Side-chain changes in a minibinder against a DinB-like protein

The target is a DinB-like domain-containing protein.

Target sequence: MKTTPTSSRMYGFIVLYEMHTDFLLRALDGIAEKDKQKRLDTNANHIAWITGSIVQGRYFLAKSFGINLPSITDELFANNKGIVDDADYPSLEALIRDWKSISPQLQDALTQATDEKLEEKLSMPGMEITLFEMIGFTTYREANCIGQIALWRRLLGYAGMNYM

Starting binder sequence: SDDDDFTDRELLDMLREAQEILEKEMEKPGISGDSREELFNMLMFIRFLIFMLENGLLSPEEKKQVLKGVKQIIFEFENR

Co-folded model of the target and the binder:
């Protein structure tokens, strides 16, 4: 980690954030675009969906820090009627470009987040979370999704993730 | 119990309905800055809950809580 986060509470999440930024790229490395929506007769989410959802997740989290950037994922799930083959999902190349675009800016915001900012609440009737809790969940979800892509590599006949 | 009175798909549809309602409320003329911020934070939470649901990350009890809250949002904003 090159920069000490303003809040000590963010140290572990920044470490994971940096890992996930790199590991998504490694998980997608070498995967052909023609395979991005394959499901092999399962009801599992395909690679394009999984990738698009966590790319969108970073753009969404960034909005809590005043970073309002457009993404190819903005309308990806707007009228989502489930994961169906007739949905035109963005290319993996386009998703990677958006991932690379948002990731440094969001990292800076997460690194600079104060304890006061982290206690900011988002709520609905009967339910609330802090921004800190949302960051934790987003971090967990990225790890989970990268793991799903790593499994798809093997199911589709690709080499496992390259950790070099 | 046999209380399967909603599916994940039904809950997802309701969350997306609430999302649309909140987006329209934020666009109404004359909305105050404080009201817009409150709606925006609620919209962000709705979007977060959609991600959790789509990935099976909500417990049955959390799904029941979400259902109650989203029904209240829909009811309150249908001009009733």
């Amino acid at each position: 980690m090159k920069t000490t986060p303003t809040s000590s509470r963010m140290y572990g999440f920044i470490v994971l954030y940096e890992m996930h930024t790199d590991f998504l790229l490694r998980a997608l490395d070498g995967i052909a675009e023609k395979d991005k929506q394959k499901r092999l007769d399962t009801n599992a989410n395909h690679i394009a969906w999984i990738t698009g959802s966590i790319v969108q997740g970073r753009y969404f989290l960034a909005k809590s820090f005043g970073i309002n950037l457009p993404s190819i994922t903005d309308e990806l799930f707007a009228n989502n009627k489930g994961i169906v083959d007739d949905a035109d999902y963005p290319s993996l190349e386009a998703l990677i470009r958006d991932w690379k675009s948002i990731s440094p800016q969001l990292q800076d915001a997460l690194t600079q987040a104060t304890d006061e900012k982290l206690e900011e609440k988002l709520s609905m009737p009967g339910m609330e979370i802090t921004l800190f809790e949302m960051i934790g969940f987003t971090t967990y979800r990225e790890a989970n999704c990268i793991g799903q892509i790593a499994l798809w590599r093997r199911l589709l006949g690709y080499a496992g993730m390259n950790y070099m | 119990s046999d209380d399967d009175d909603f599916t994940d798909r039904e809950l997802l549809d309701m969350l997306r309905e609430a999302q649309e309602i909140l987006e329209k409320e934020m666009e109404k003329p004359g909305i105050s800055g404080d009201s817009r911020e409150e709606l925006f934070n609620m919209l962000m939470f709705i979007r977060f809950l959609i991600f959790m649901l789509e990935n099976g990350l909500l417990s049955p009890e959390e799904k029941k809580q979400v259902l109650k809250g989203v029904k209240q949002i829909i009811f309150e904003f249908e001009n009733r």

All structures and binding changes here are computed by a model that predicts and rates each complex, and none is measured.

The first design makes the change p.Leu49Phe in the binder's second helix, where leucine rests against target Met124. The modelled interaction gets much weaker, and the starting binder remains the parent. The variant cannot be placed reliably on the target, so there are no contacts to explain the drop.

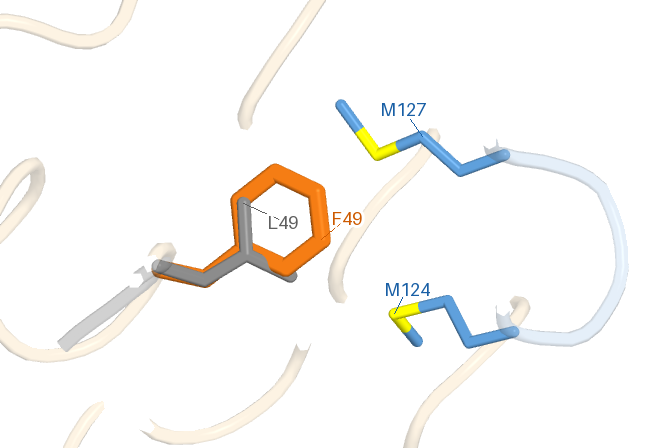
Close-up of p.Leu49Phe near target Met124 and Met127, with the old side chain gray, the new one orange and target residues blue. The close-ups each come from a single predicted structure, whose polar contacts are dashed; the text follows the consensus of the predictions, so the two can differ.

The next design combines p.Phe40His and p.Phe51Trp in helix 2 with p.Gln72Glu in helix 3. Phe40 grazes target Lys63, Phe51 meets target Gln56 and Arg141, and Gln72 lies against target Pro125. The calculation favors this design, which becomes the parent. Trp51 contacts target Gly57, Phe137 and Arg141 and hydrogen-bonds to the backbone of Ser53. His40 has no consistent partner, and Glu72 stays on Pro125. Tryptophan's larger ring and NH donor plausibly help, though its share cannot be isolated.

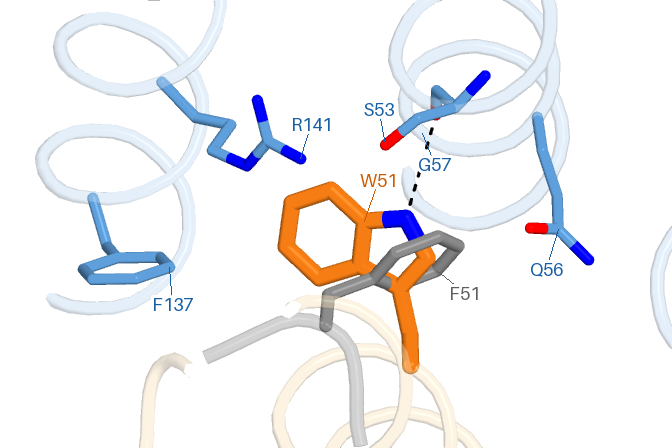
The p.Phe51Trp change with target Ser53, Gln56, Gly57, Phe137 and Arg141.

Three changes follow: p.Leu12Ile, p.Ile46Phe and p.Phe48Leu. Leu12, in helix 1, makes no lasting target contact. In helix 2, Ile46 touches target Met124, and Phe48 sits among target Phe60, Ile129, Met134 and Phe137. The set is predicted to destabilize the complex and is dropped. The binder shifts, with Phe46 still on Met124 but Leu48 reaching only Met134 and Phe137. Leucine may be too short for this hydrophobic patch, although the other changes could contribute.

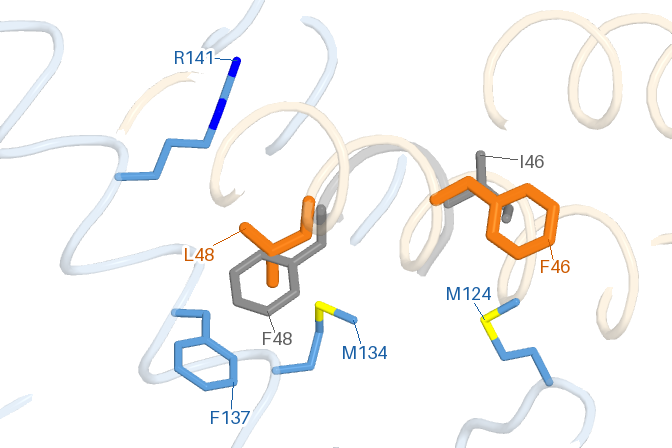
The p.Phe48Leu and p.Ile46Phe changes with target Met124, Met134, Phe137 and Arg141.

The change p.Arg47Lys replaces a helix 2 arginine that leans on target Phe60. It is strongly disfavored by the calculation, and the parent stays. No dependable binding arrangement emerges. Since lysine keeps the charge, arginine's reach or its flat guanidinium group, which can stack on aromatic rings, may be what matters.

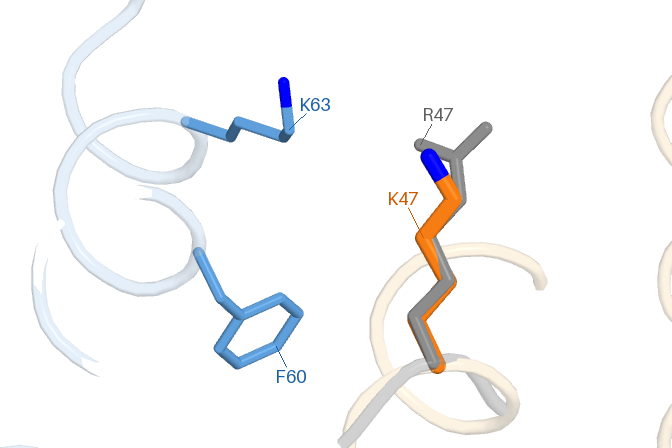
The p.Arg47Lys change beside target Phe60 and Lys63.

Another design joins p.Arg9Tyr, p.Met44Val and p.Glu72Arg. Arg9, in helix 1, brushes target Lys81, Met44 in helix 2 lies against target Phe60 and Lys63, and Glu72 meets target Pro125. The modelled interaction gets weaker, so none is kept. Tyr9 finds no partner, Arg72 retains Pro125, and Val44 contacts target Leu122 and Met134 instead. Binder Phe48 also loses Phe60. Valine is short and poorly suited to helices, which is one possible cause.

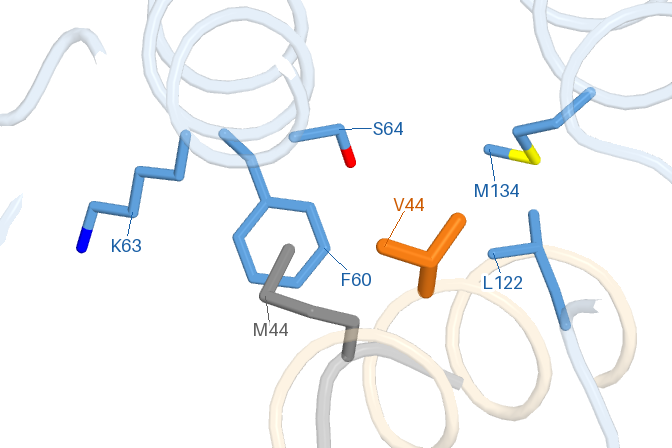
The p.Met44Val change with target Phe60, Lys63, Ser64, Leu122 and Met134.

Next, p.Phe45Met alters a helix 2 residue that spans target Leu122, Ser123, Met124, Met127, Glu128 and Ile129, mostly strand residues. The calculation disfavors it, and Phe45 stays. Methionine gives up Leu122 and Glu128, and as the binder shifts, its Met52 loses target Phe137. A slim, flexible chain may brace this surface less well.

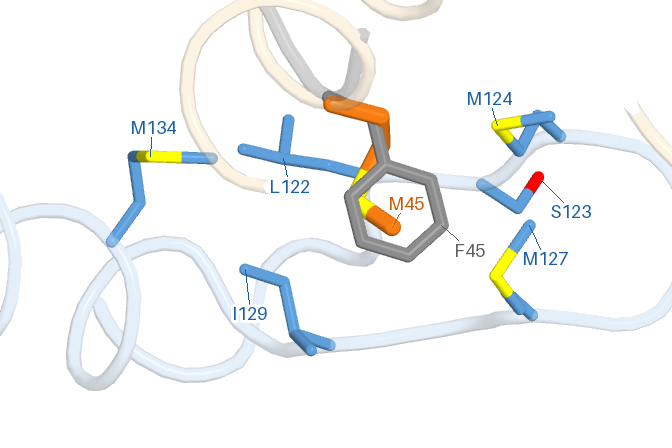
The p.Phe45Met change with target Leu122, Ser123, Met124, Met127, Ile129 and Met134.

With p.Asn55Glu, the binder gives up a helix 2 asparagine that touches target Trp49 and hydrogen-bonds to target Ser53 and Arg141. The modelled interaction is about unchanged, and the parent is retained. Glu55 only skims target Tyr140, while a shift brings binder His40 against target Phe60 and Lys63. Either the hydrogen bonds add little or the new contacts offset their loss.

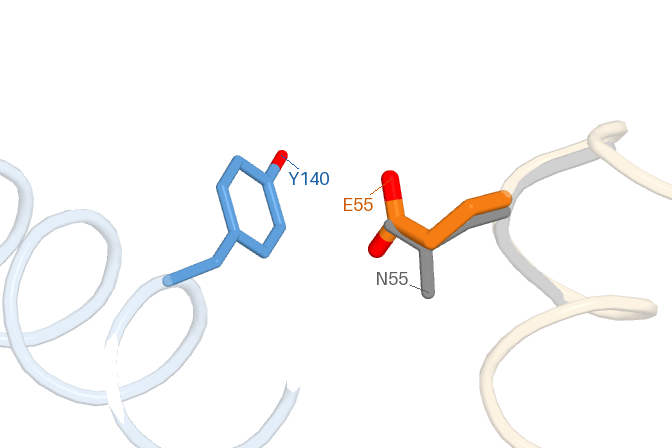
The p.Asn55Glu change near target Tyr140.

The following design carries p.Asp8Gln, p.Asn41Tyr and p.Glu54Lys. Asp8, in helix 1, has no regular partner, while in helix 2 Asn41 touches target Leu122 and Glu54 touches target Phe77. Together they are predicted to destabilize the complex greatly and are discarded. The binder's placement becomes uncertain, so neither the added bulk at 41 nor the altered charges can be singled out.

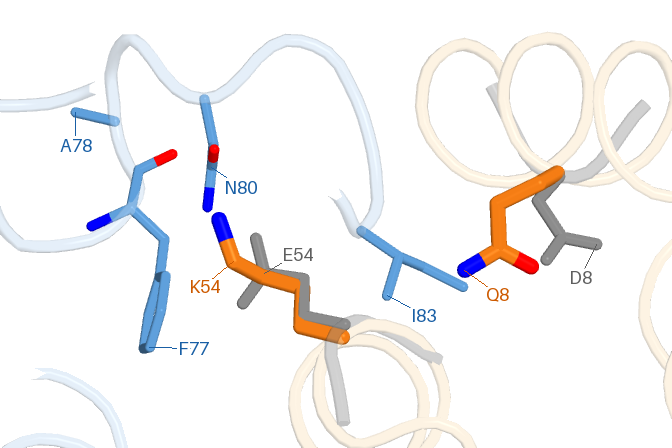
The p.Glu54Lys and p.Asp8Gln changes with target Phe77, Ala78, Asn80 and Ile83.

Then come p.Arg9Gln, p.Met42Asn and p.Met44Leu. Arg9 and Met42, the latter in helix 2, lightly touch target Lys81 and Ser123 respectively, and Met44 meets target Phe60 and Lys63. The modelled interaction weakens, leaving the parent in place. Gln9 has no partner, Asn42 remains marginal, and Leu44 contacts target Phe60, Leu122 and Met134. The binder moves, and its Ile46 and Phe48 lose target Met124 and Phe60, as they do with Val44. Position 44 may prefer an unbranched chain, but both designs also replace Arg9.

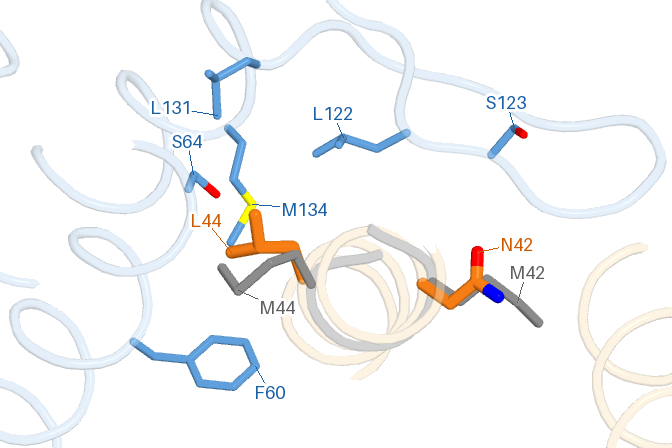
The p.Met44Leu and p.Met42Asn changes with target Phe60, Ser64, Leu122, Ser123, Leu131 and Met134.

In helix 3, p.Val70Ile enlarges a residue that only just reaches target Met124. This is disfavored by the calculation and is not kept. Ile70 now presses on Met124, but binder Ile46 loses that same partner. The extra methyl group may simply displace an existing contact.

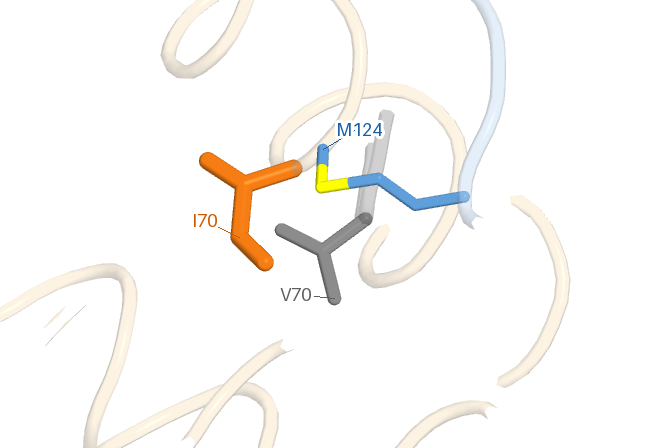
The p.Val70Ile change beside target Met124.

A further design groups p.Arg47His, p.Glu72Pro and p.Ile73Met. Arg47 rests on target Phe60, and in helix 3 Glu72 touches target Pro125 while Ile73 touches both Met124 and Pro125. The group is predicted to destabilize the complex, so the parent stands. His47 keeps Phe60 in a shifted arrangement, but Pro72 and Met73 both lose their hold on the target. Proline may distort helix 3, and histidine lacks arginine's reach.

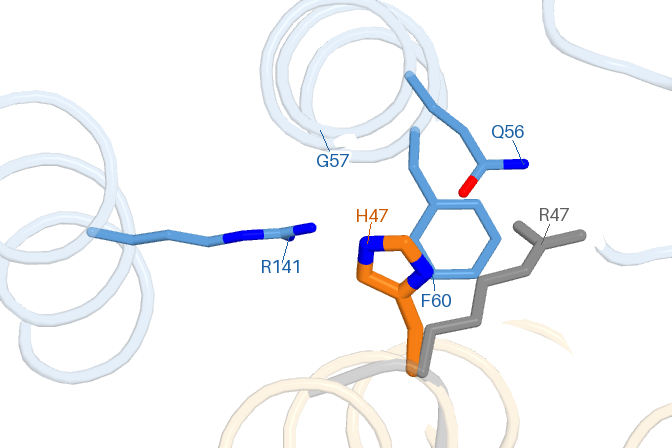
The p.Arg47His change with target Gln56, Gly57, Phe60 and Arg141.

The changes p.Phe45Lys, p.Ile46Leu and p.Glu54His all fall in helix 2. Phe45 covers the target stretch around Met124, Ile46 touches Met124 itself, and Glu54 meets target Phe77. The modelled interaction gets weaker, and the design is set aside. The binder docks differently, with Lys45 and Leu46 out of steady contact and His54 against target Met124 and Pro125. Burying lysine's charge on a hydrophobic surface would be costly, though any of the three could drive the move.

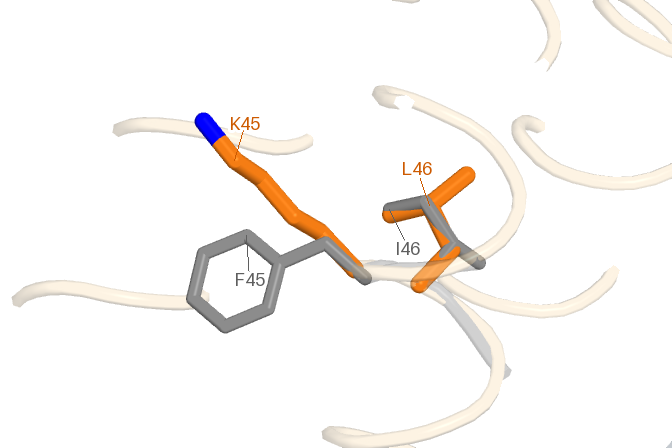
The p.Phe45Lys and p.Ile46Leu changes, with no target residue near enough to draw.

On its own, p.Glu54Asp shortens the acidic side chain that contacts target Phe77. The calculation disfavors it, and glutamate is retained. The binder again docks differently, with Asp54 against target Met124 and Pro125 and hydrogen-bonded to the Gly126 backbone. Charge alone is evidently insufficient, and glutamate's length or greater helix preference may help maintain the parent's arrangement.

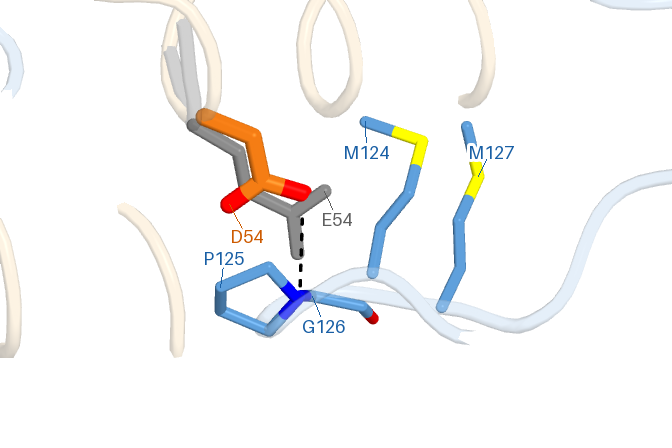
The p.Glu54Asp change with target Met124, Pro125, Gly126 and Met127.

The change p.Phe48Met replaces the ring lying among target Phe60, Ile129, Met134 and Phe137. It is predicted to stabilize the complex, and this design becomes the parent. Met48 keeps all of these but Phe60. The binder shifts so that its His40 meets Phe60 and hydrogen-bonds to that residue's backbone, and its Arg16 bonds to the backbone of target Asn80. Binder Glu54 loses target Phe77, and Asn55 its bond to target Ser53. Methionine may let the helix settle while still reaching Ile129, which Leu48 misses.

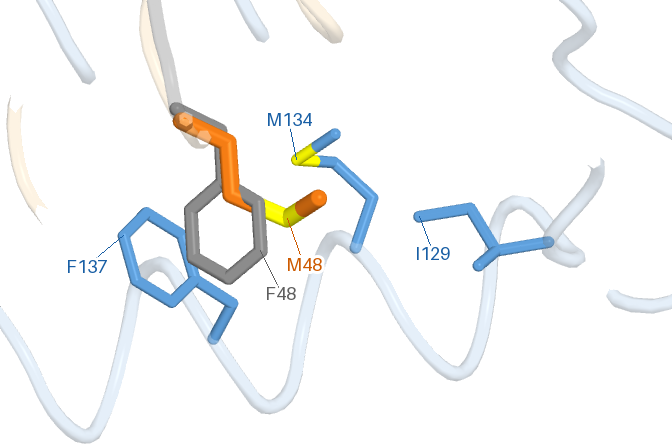
The p.Phe48Met change with target Ile129, Met134 and Phe137.

On this parent, p.Phe45Leu trims the residue spanning target Leu122, Ser123, Met124, Met127, Glu128 and Ile129. The modelled interaction gets stronger, and the change is carried forward. Leu45 keeps all but Glu128, and binder Met48 gains Met127 as binder Gln65 and Val66 lose it. Unlike Met45, leucine holds on to Leu122, so its compact, branched shape may fit better, although the two are tested on different parents.

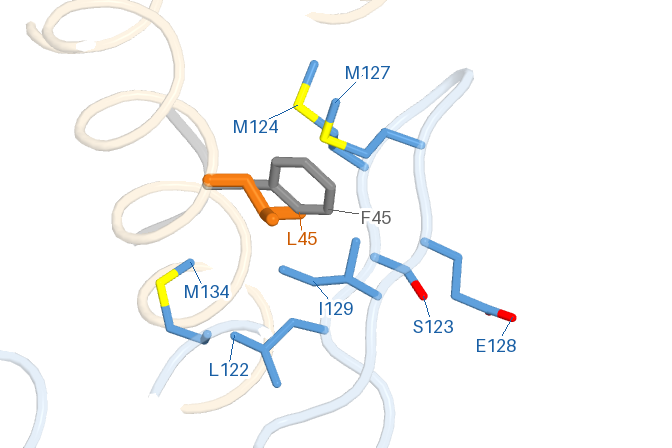
The p.Phe45Leu change with target Leu122, Ser123, Met124, Met127, Glu128, Ile129 and Met134.

The next design brings together p.Glu27Lys, p.Leu49Phe and p.Gln65Lys. Glu27, in helix 1, has no stable target contact, Leu49 now touches target Met124 and Met127, and Gln65 in helix 3 hydrogen-bonds to the backbone of target Gly126. The calculation shows no clear preference, so the parent stays. Lys27 remains free, Phe49 keeps both methionines, and Lys65 meets Met127, which binder Leu45 and Met48 lose. The contrast with the first design suggests that the cost of Phe49 depends on the surrounding binder residues.

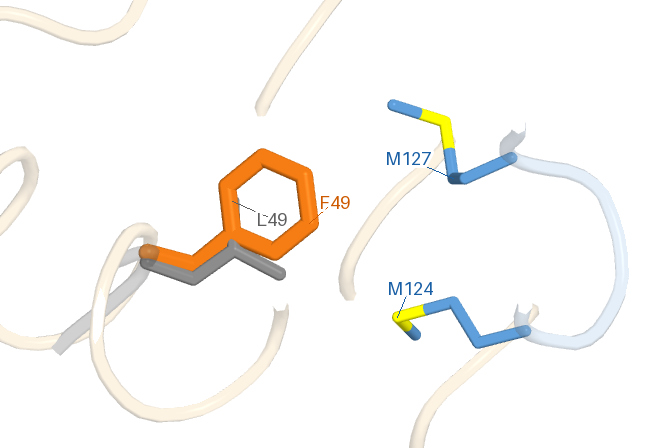
The p.Leu49Phe change with target Met124 and Met127.

Another set comprises p.Glu23Met, p.Ile46Phe and p.Arg47Tyr. Glu23, in helix 1, grazes target Phe77, Ala78 and Asn80, and Ile46 touches target Met124. Arg47 lies against target Phe60 and hydrogen-bonds to Gln56, despite the like charge of target Arg141 nearby. The modelled interaction gets far weaker, and the set is dropped. The binder shifts, putting Met23 on target Gly126 and Tyr47 on target Met124, Met127 and Ile129, while Phe46 loses contact. Losing arginine's anchorage is a plausible cause, consistent with p.Arg47Lys, but is not isolated here.

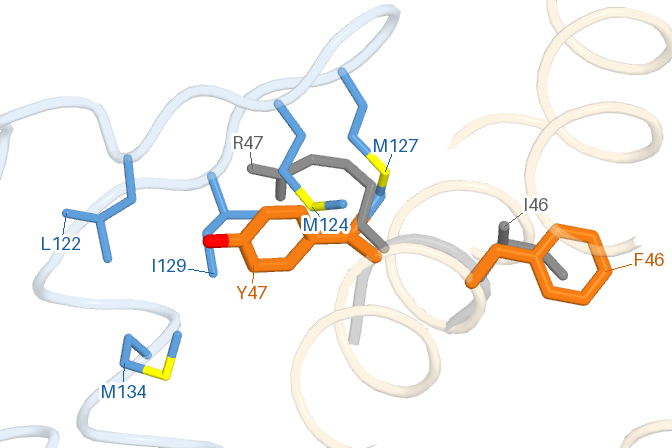
The p.Arg47Tyr and p.Ile46Phe changes with target Leu122, Met124, Met127, Ile129 and Met134.

The change p.Asn41Asp adds a negative charge where asparagine touches target Leu122. The modelled interaction stays much the same, and the change is not adopted. Asp41 keeps the Leu122 contact, which probably depends more on size than on charge.

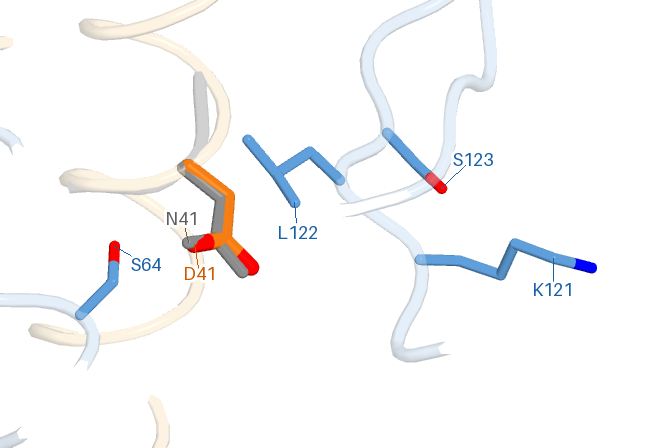
The p.Asn41Asp change with target Ser64, Lys121, Leu122 and Ser123.

The best design overall carries p.Phe40His, p.Phe45Leu, p.Phe48Met, p.Phe51Trp and p.Gln72Glu. The calculation favors it by a wide margin over the start and models its interface with confidence.

Final binder sequence: SDDDDFTDRELLDMLREAQEILEKEMEKPGISGDSREELHNMLMLIRMLIWMLENGLLSPEEKKQVLKGVKEIIFEFENR

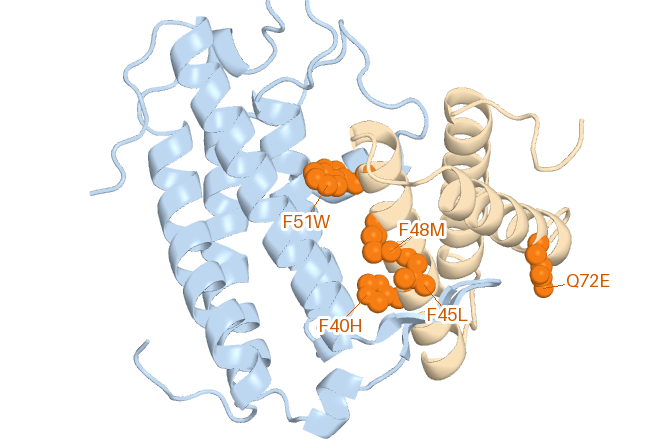
The final complex, with the target pale blue, the binder pale orange and side chains that differ from the start as orange spheres.

Against this target, the predictions favor a helix with a well-fitted hydrophobic face, where more bulk is not always useful. Binder position 45 suits leucine against the target stretch from Leu122 to Ile129, and position 48 suits flexible methionine against target Met127, Ile129, Met134 and Phe137. Binder Met44 bridges target Phe60 and Leu122, while Ile46, Leu49 and Ile73 gather around target Met124.

Alongside this core, the predictions favor arginine at binder position 47, next to target Gln56 and Phe60. Binder Trp51 lies against target Phe137, Arg141, Asn144 and Cys145, and His40 hydrogen-bonds to target Ser64 and the Phe60 backbone, though these two arrive together with Glu72 and share the credit. Positions 41 and 55 tolerate an acidic side chain in the parents tested.

The calculation argues against lysine at 47, methionine at 45, isoleucine at 70 and aspartate at 54, each tested alone, and phenylalanine at 49 is risky. Combined changes give less direct warnings against a charge at 45, branched residues at 44, phenylalanine at 46 and proline in helix 3.